An asparagine in a loop, with a leucine on one side and an isoleucine on the other, is the most distinctive residue of this site, offering hydrogen bonds amid hydrophobic side chains. The target is a YbaK/aminoacyl-tRNA synthetase-associated domain-containing protein from Bacillota, and the binder is an 82-residue helical minibinder. All structures and binding changes here come from computational prediction, with nothing measured in the lab.

Target sequence: MRVNNLRAQYIEFNNSFHTFEAAASEVKGSVNEFVKNICMIGEVGQLIVAIVKGEDRVSILRVSKVLNISHPRLITKKEVLEATGYPAGAVPSFGFEAIFLIDKKVTELEFVYTSGGSFNSLVKIHIRELLKANKGVVKRIRE

Starting binder: MSFDDLPPEDQAIIEELARHFIPLLEKLKAGADPAEIQREMEALYREFKEANPRLERNLRRLLYPFIVAFLRIQQLQDDDDD

Folding the sequences together gives this model.
Amino acid sequence: MRVNNLRAQYIEFNNSFHTFEAAASEVKGSVNEFVKNICMIGEVGQLIVAIVKGEDRVSILRVSKVLNISHPRLITKKEVLEATGYPAGAVPSFGFEAIFLIDKKVTELEFVYTSGGSFNSLVKIHIRELLKANKGVVKRIRE
Amino acid sequence: MSFDDLPPEDQAIIEELARHFIPLLEKLKAGADPAEIQREMEALYREFKEANPRLERNLRRLLYPFIVAFLRIQQLQDDDDD
């Protein structure tokens, strides 16, 4: 997978990952360096992607307040592929059109691992490069 | 399809919506209620989408840079309120 002039590492494995612990073991890293990408749909159909650390939960209330909108709804499994170009569970933190919200705690890391677009791939990316790639807005959006 | 690939007629429709959004950002800078500005942006988007359903994706794509600009303006104003 090409990452379009970003300083990022695409990493592909022979086996699929089902937990952050398994993925962290494969890259000899920490689960603390992993993020998840929670996709939501706003009232006018806008795709919202909330990026939080794997250990955290997204606050839909905080997302709605940050955007000054009515509560967005979680994206459905059927919608994910059409909206992002990636299957559910394999959505990366960049590479498609969305409103990206990045939790403050994520920006305290030097780099993160995010999905590479499949169940057996990751992207290792520095936070500065991630913000460049997705034009994300940094706010507290975790619970 | 990217903006540059659209016929000039369709580009003009996208640009017209953008021209409506600019005054909304100016109102926000002037202290208007952020929730009201967001509702006005959504209402304009809905109007243009209903009139031009084949351009829905392009019109929705236009929302993203304006929402980012909107959030940046709010962040600067929130810092002043501390």
């Amino acid at each position: 997978m090409r990452v379009n002039n970003l300083r990022a590492q695409y990493i592909e494995f022979n086996n699929s990952f089902h937990t952050f612990e398994a993925a962290a073991s494969e890259v000899k890293g920490s689960v603390n360096e992993f993020v998840k990408n929670i996709c939501m749909i706003g009232e006018v159909g806008q795709l919202i992607v909330a990026i939080v650390k794997g250990e955290d939960r997204v606050s839909i209330l905080r997302v709605s307040k940050v955007l000054n909108i009515s509560h967005p709804r979680l994206i459905t499994k059927k919608e994910v592929l059409e909206a992002t170009g990636y299957p559910a569970g394999a959505v990366p933190s960049f590479g498609f059109e969305a409103i990206f919200l990045i939790d403050k705690k994520v920006t305290e890391l030097e780099f993160v691992y995010t999905s590479g677009g499949s169940f057996n791939s990751l992207v290792k990316i520095h936070i500065r490069e991630l913000l460049k790639a997705n034009k994300g807005v940094v706010k507290r959006i975790r619970e | 399809m990217s903006f540059d690939d659209l016929p000039p007629e369709d580009q003009a429709i996208i640009e017209e919506l953008a021209r409506h959004f600019i005054p909304l950002l100016e109102k926000l800078k002037a202290g208007a209620d952020p929730a009201e500005i967001q509702r006005e942006m959504e209402a304009l988007y809905r109007e243009f989408k209903e009139a031009n359903p084949r351009l829905e994706r392009n019109l929705r794509r236009l929302l993203y840079p304006f929402i980012v600009a909107f959030l940046r303006i709010q962040q600067l104003q929130d810092d002043d309120d501390d």

Binder helix 2 lies against two target loops, one holding Glu43 and Val44, the other that asparagine, Asn68. Helix 3 runs past target Gln46, Glu97, Ile99, Leu67 and Val137. Every mutation is in the binder, and each mutant is made from and compared with the best design so far.

## Mutant 1: position 71

Leu71 to Trp gives a large predicted loss. Leu71, on helix 3, sits against target Val66, Leu67 and Val137, a hydrophobic patch well matched to an aliphatic side chain. With Trp there is no reliable model of the complex, perhaps because the rigid indole needs more room than the patch offers.

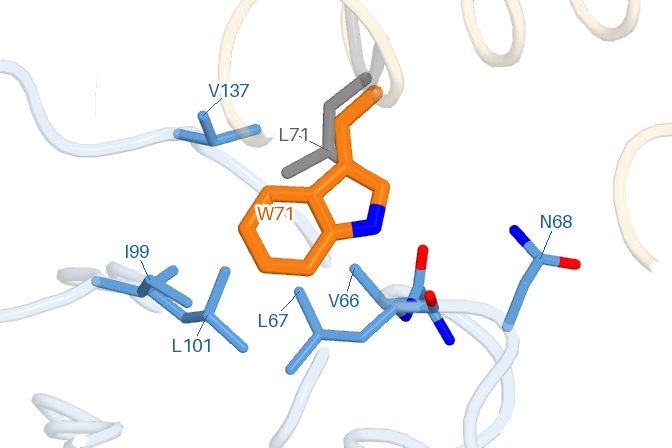
Leu71 to Trp overlaid on the earlier pose near target Val66, Leu67 and Val137, with the old side chain gray, the new one orange and target residues blue. Dashes in these pictures mark polar contacts in a single prediction; the text follows the consensus of the predictions, so the two can differ.

## Mutant 2: positions 42, 45 and 67

Glu42 to Ala, Tyr45 to Glu and Ile67 to Val together are predicted to weaken binding sharply. Glu42 and Tyr45 originally touch target Val44, and Ile67 touches target Ile99. The mutant has no dependable pose. Putting a charge beside Val44 could be costly, but the three effects cannot be separated.

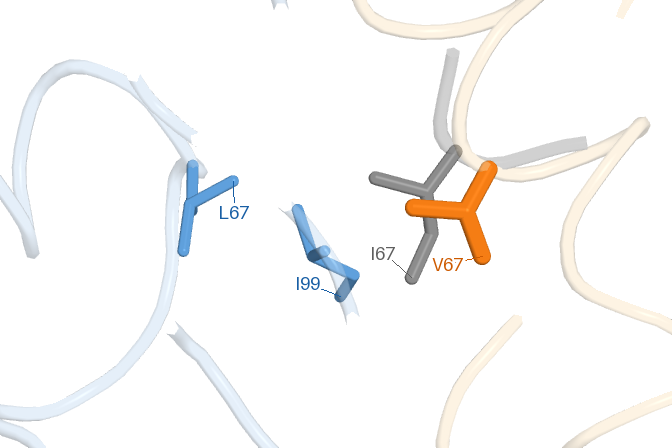
Ile67 to Val overlaid on the earlier pose, with target Leu67 and Ile99.

## Mutant 3: position 61

Arg61 to Asn is predicted to destabilize the complex severely. Arg61 reaches from helix 3 to form a salt bridge with target Glu97. Asn is shorter and neutral, and the binder no longer docks convincingly, which suggests that this charge pair helps hold it in place.

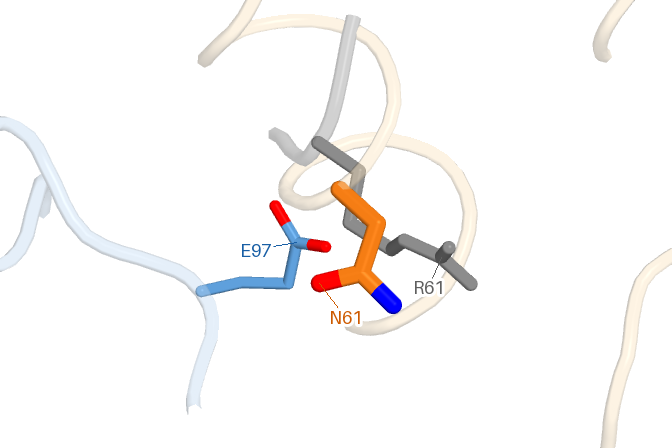
Arg61 to Asn, with target Glu97.

## Mutant 4: position 38

With Gln38 to His, predicted binding is essentially unchanged. Both side chains rest against target Asn68 and Ile69 from helix 2, so the imidazole seems an adequate substitute for the amide without adding anything. The starting design stays.

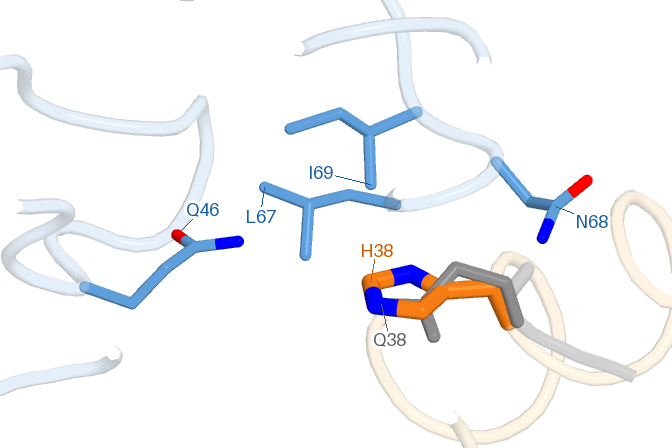
Gln38 to His, with target Asn68 and Ile69.

## Mutant 5: positions 68, 71 and 75

Val68 to Pro, Leu71 to Tyr and Gln75 to His produce a large predicted loss. Binder Val68 only grazes target Lys135 and Val137, Leu71 covers the hydrophobic patch, and Gln75 hydrogen bonds to the backbone of target Val138. No trustworthy pose remains. Proline could disrupt helix 3 and Tyr could crowd the patch, though neither is tested alone.

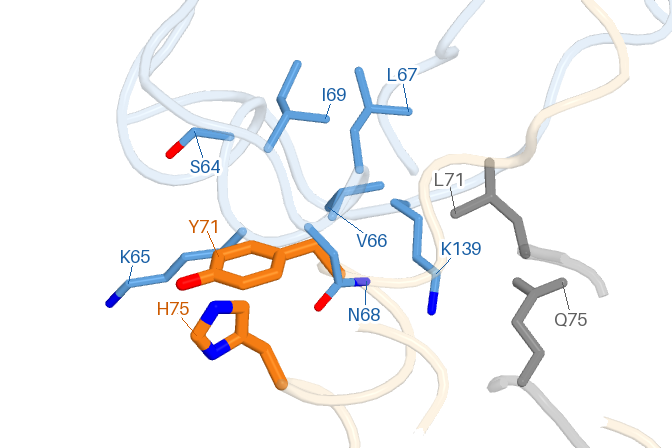
Leu71 to Tyr and Gln75 to His overlaid on the earlier pose, with target Val66, Leu67 and Lys139.

## Mutant 6: positions 67, 70 and 74

Ile67 to Ala, Phe70 to Leu and Gln74 to Lys are predicted to diminish binding. Ala67 still reaches target Ile99. However, Leu70 loses the contact Phe made with target Asn68, and Lys74 merely brushes that loop where Gln formed a hydrogen bond. Binder Gln38 picks up hydrogen bonds to the backbone of target Leu67 and Asn68, apparently too little to compensate.

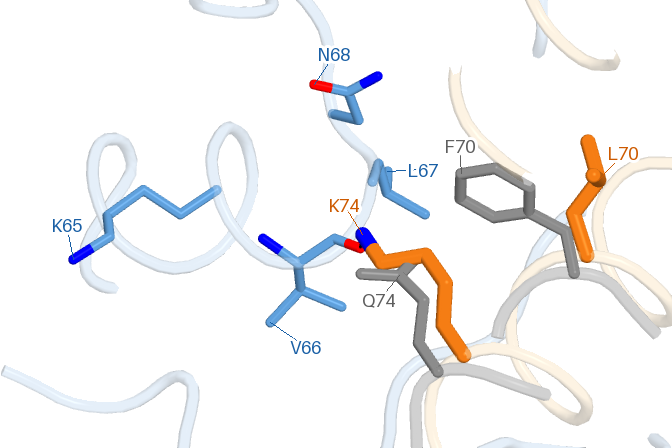
Gln74 to Lys and Phe70 to Leu, with target Lys65 through Asn68.

## Mutant 7: position 45

Predicted binding is greatly reduced by Tyr45 to Val. The Tyr ring on helix 2 lies against target Val44, and without it the complex cannot be modelled with confidence. Val is hydrophobic too, but it is probably too short to cover the same surface, and its beta branch is less favorable in a helix.

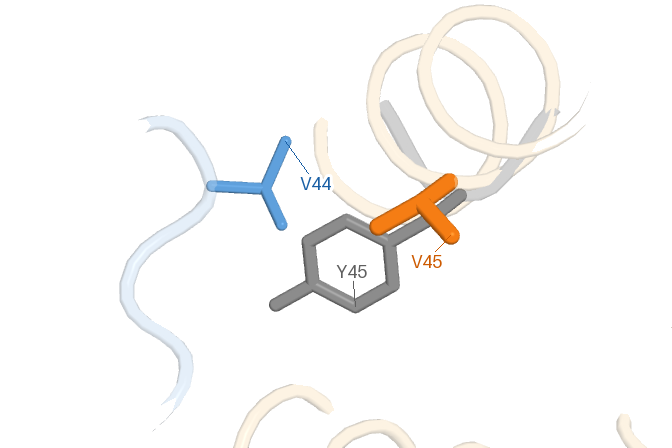
Tyr45 to Val overlaid on the earlier pose, with target Val44.

## Mutant 8: positions 42, 67 and 71

Glu42 to Asp, Ile67 to Leu and Leu71 to Lys are predicted to weaken binding drastically. No reliable pose emerges. Asp retains the negative charge near target Glu43, and Leu is a modest change beside target Ile99. Lys is the likeliest suspect, since it brings a charge to target Val66, Leu67 and Val137, but this mutant cannot establish that.

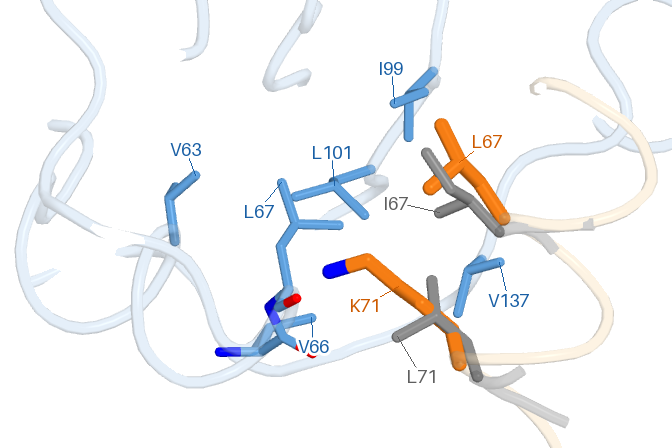
Leu71 to Lys and Ile67 to Leu overlaid on the earlier pose, with target Val66, Leu67, Ile99 and Val137.

## Mutant 9: position 45

Tyr45 to Phe is a predicted gain and becomes the best design so far. The ring stays against target Val44, and binder Pro34 now touches target Asn68. Tyr's hydroxyl has no evident partner on the target, so a purely nonpolar ring may suit Val44 better. Set beside the Val result, this suggests that the ring is the useful part.

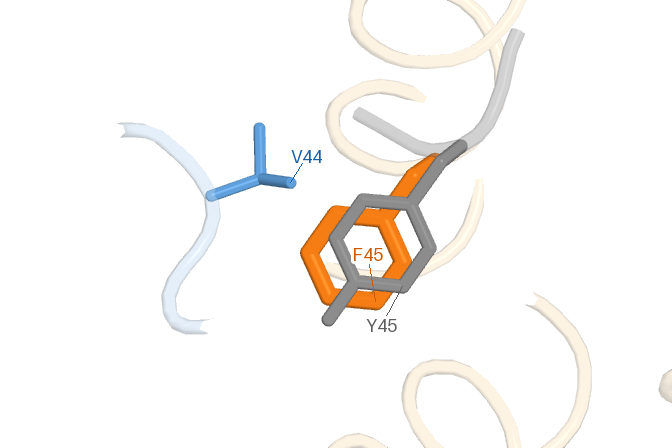
Tyr45 to Phe, with target Val44.

## Mutant 10: positions 38, 71 and 74

Gln38 to Pro, Leu71 to Tyr and Gln74 to Thr are predicted to destabilize the complex badly. The two glutamines normally meet the target's Asn68 loop, and Leu71 meets the adjacent hydrophobic patch. The mutant has no credible placement. A helical proline, a bulky ring and a shortened polar side chain could each contribute.

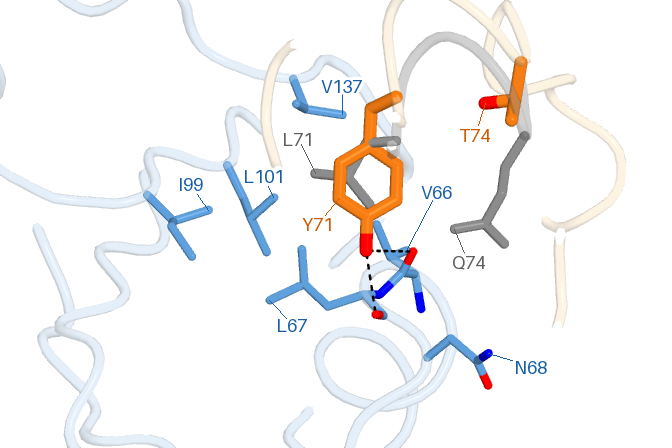
Leu71 to Tyr and Gln74 to Thr, with target Val66, Leu67, Asn68 and Val137.

## Mutant 11: positions 45, 64 and 67

Phe45 to Asn, Tyr64 to Ile and Ile67 to Trp bring a large predicted loss. Tyr64 on helix 3 normally nestles among target Gln46, Glu97, Ala98 and Ile99 and hydrogen bonds to the backbone of target Leu47, a bond Ile's side chain cannot make. The ring on target Val44 also goes, and more bulk arrives beside Ile99. The resulting pose is too uncertain to apportion blame.

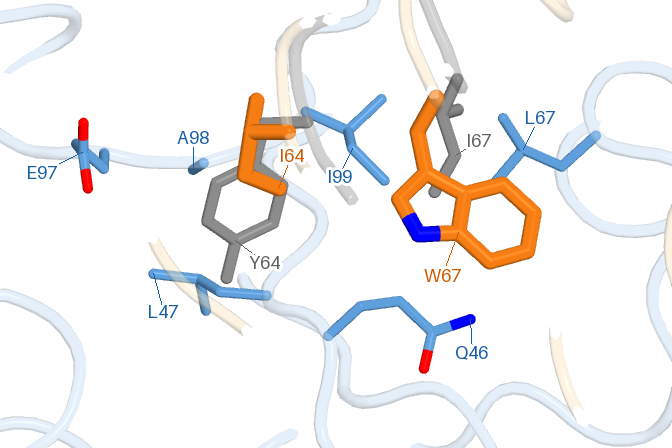
Tyr64 to Ile and Ile67 to Trp overlaid on the earlier pose, with target Gln46, Leu47, Glu97 and Ile99.

## Mutant 12: position 70

Phe70 to Tyr is predicted to boost binding greatly, and it is carried forward with Phe45. In the preceding design, Phe70 has no lasting contact with the target, whereas Tyr70 hydrogen bonds to target Asn68. Around that same asparagine, binder Ala35 gains a contact, Pro34 loses one and Gln74 gives up its hydrogen bond.

Compare position 45, where removing a hydroxyl is favorable beside a valine. Here adding one is favorable, plausibly because an amide is within reach.

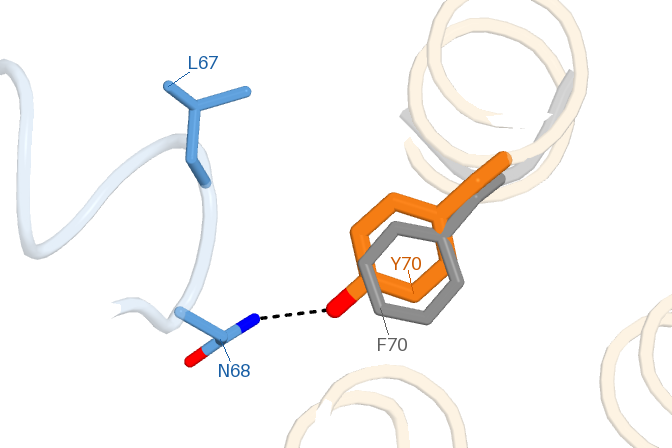
Phe70 to Tyr, with target Leu67 and Asn68.

## Mutant 13: position 35

Ala35 to Val leaves predicted binding about the same. Either residue touches target Asn68 from helix 2, and the extra methyl groups seem to gain little against a polar neighbor. Ala35 is retained.

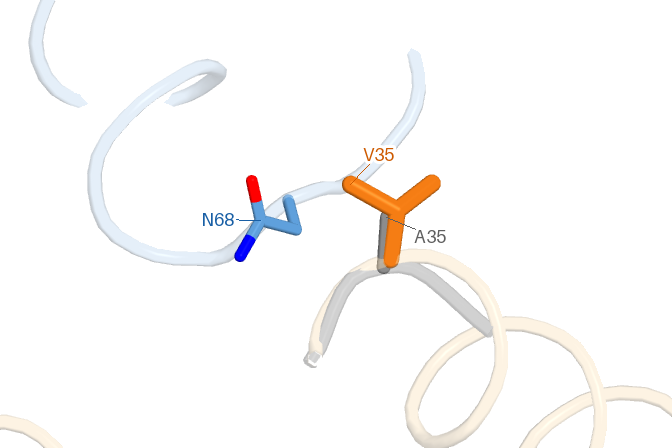
Ala35 to Val, with target Asn68.

## Mutant 14: position 45

Phe45 to Leu is predicted to weaken binding severely. The Phe contact with target Val44 gives way to a complex with no dependable pose. Leu is larger than Val and a good helix former, so those properties are evidently insufficient. The position appears to need the reach or flat face of an aromatic ring.

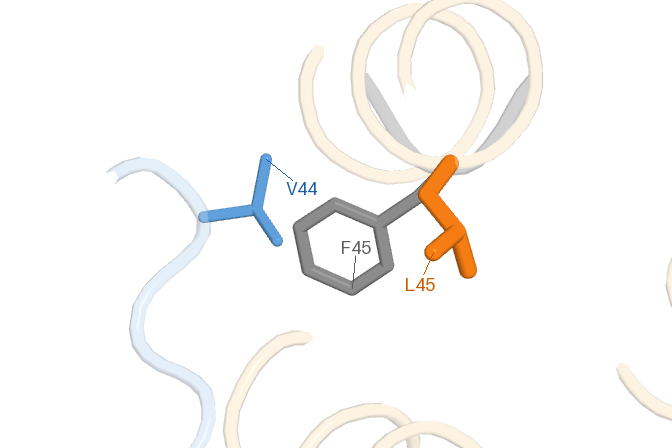
Phe45 to Leu overlaid on the earlier pose, with target Val44.

## Mutant 15: position 67

With Ile67 to Trp, this time alone, predicted binding is reduced. Trp keeps the contact with target Ile99 and extends to target Leu67 and Ile69. Meanwhile, binder Gln38 loses a hydrogen bond to the backbone of target Leu67 that it makes in the best design so far. The larger ring may disturb the fit along this loop, so touching more residues need not help.

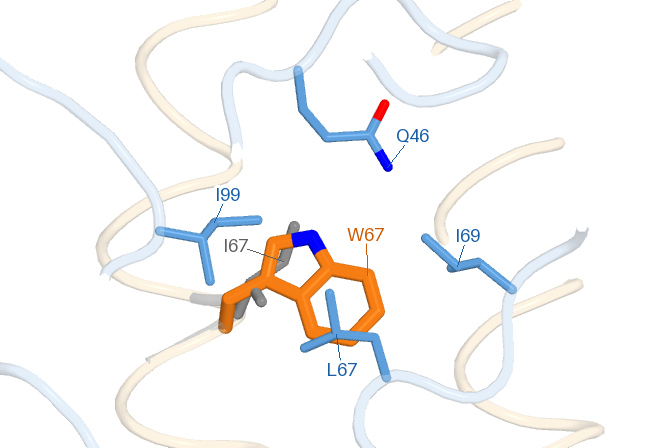
Ile67 to Trp, with target Leu67, Ile69 and Ile99.

## Mutant 16: positions 38, 61 and 72

Gln38 to His, Arg61 to His and Arg72 to Asn add up to a large predicted loss. The binder adopts a different pose, with His38 away from the target's Asn68 loop and His61 only skimming target Ala24 and Val27. Arg72's hydrogen bond to the backbone of target Lys135 is replaced by Asn72 bonds to the backbone of target Asn37 and Val91. Since His38 was neutral earlier, suspicion falls on the two lost arginines, particularly the salt bridge from Arg61 to target Glu97.

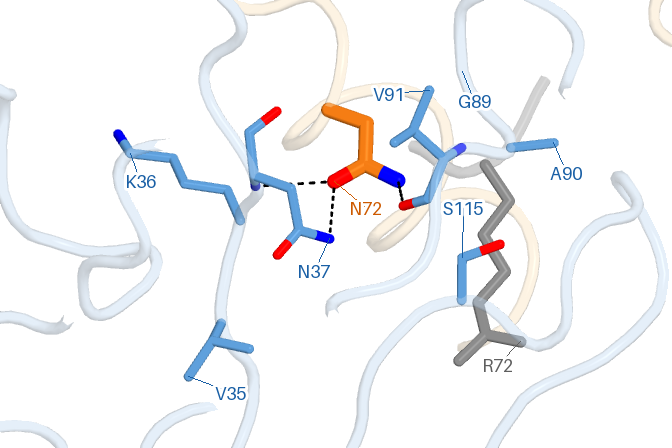
Arg72 to Asn with the two designs superimposed, showing target Asn37, Gly89 and Val91.

## Mutant 17: positions 45, 61 and 64

Phe45 to Glu, Arg61 to Tyr and Tyr64 to Phe are predicted to diminish binding steeply. These remove the ring on target Val44, the charge paired with target Glu97 and the hydroxyl available to the backbone of target Leu47. No convincing pose survives. Positions 45 and 61 are each sensitive alone, so this says little about the Tyr64 hydroxyl itself.

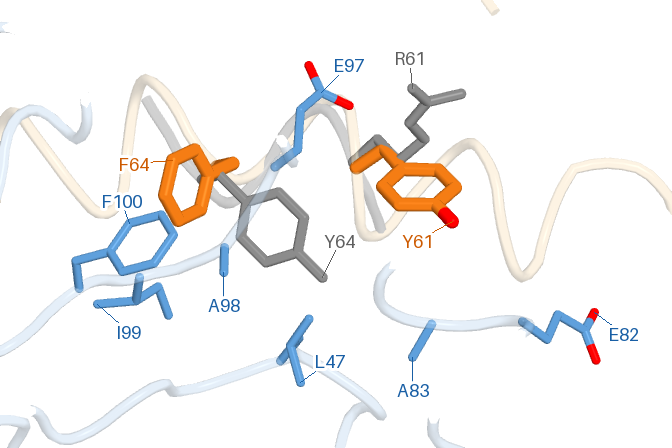
Tyr64 to Phe and Arg61 to Tyr overlaid on the earlier pose, with target Leu47, Glu82, Glu97 and Ile99.

## Mutant 18: positions 38, 42 and 75

Gln38 to Met, Glu42 to Ile and Gln75 to Asn are predicted to strengthen binding, and all three are kept. Met38 stays against target Asn68 and Ile69, though without Gln's backbone hydrogen bond. Ile42 touches target Glu43 rather than Val44, removing a pairing of like charges. Asn75 preserves the bond to the backbone of target Val138 and adds one to target Lys139, which binder Leu71 now also touches. Less repulsion and the new hydrogen bond are both plausible reasons, but the credit belongs to the set.

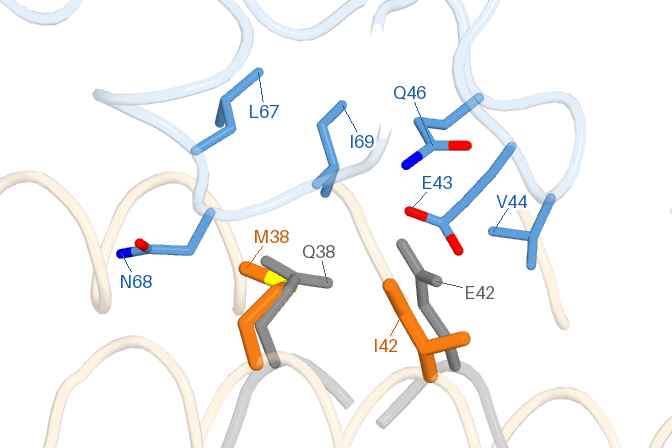
Gln38 to Met and Glu42 to Ile, with target Glu43, Val44, Asn68 and Ile69.

## What this target wants

Mutant 18 is the best design overall, carrying Met38, Ile42, Phe45, Tyr70 and Asn75. Its interface is modelled with confidence, and its predicted binding is much improved over the start.

Final binder: MSFDDLPPEDQAIIEELARHFIPLLEKLKAGADPAEIMREMIALFREFKEANPRLERNLRRLLYPFIVAYLRIQNLQDDDDD

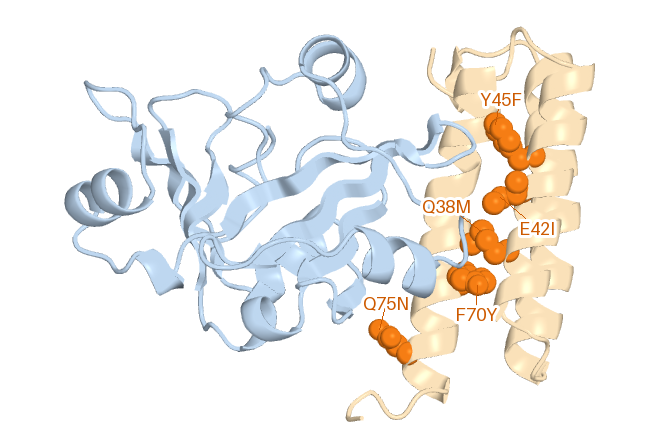
The final complex, with the target pale blue, the binder pale orange and side chains that differ from the start as orange spheres.

The predictions favor an aromatic ring at binder position 45 against target Val44, preferably Phe, and Tyr at 70 to hydrogen bond with target Asn68. They also favor keeping Arg61 opposite target Glu97, Leu71 on the patch around target Leu67 and Val137, and Ile67 against target Ile99. Binder Tyr64 is extensively engaged and bonds to the backbone of target Leu47, although it is never varied alone.

Around that core, the final model pairs binder Arg46 and Arg57 with target Glu43 and Glu82, while binder Arg60 and Arg72 bond to the target backbone. Met38, Ile42 and Asn75 are favored as a group, consistent with a neutral residue near target Glu43 and a short amide near target Lys139. Positions 35 and 38 tolerate some variation.

The predictions argue against Val or Leu at 45, Trp at 67 or 71, and giving up the arginine at 61. Helical prolines and charges on the hydrophobic contacts also look unfavorable, though that evidence comes only from combined mutations.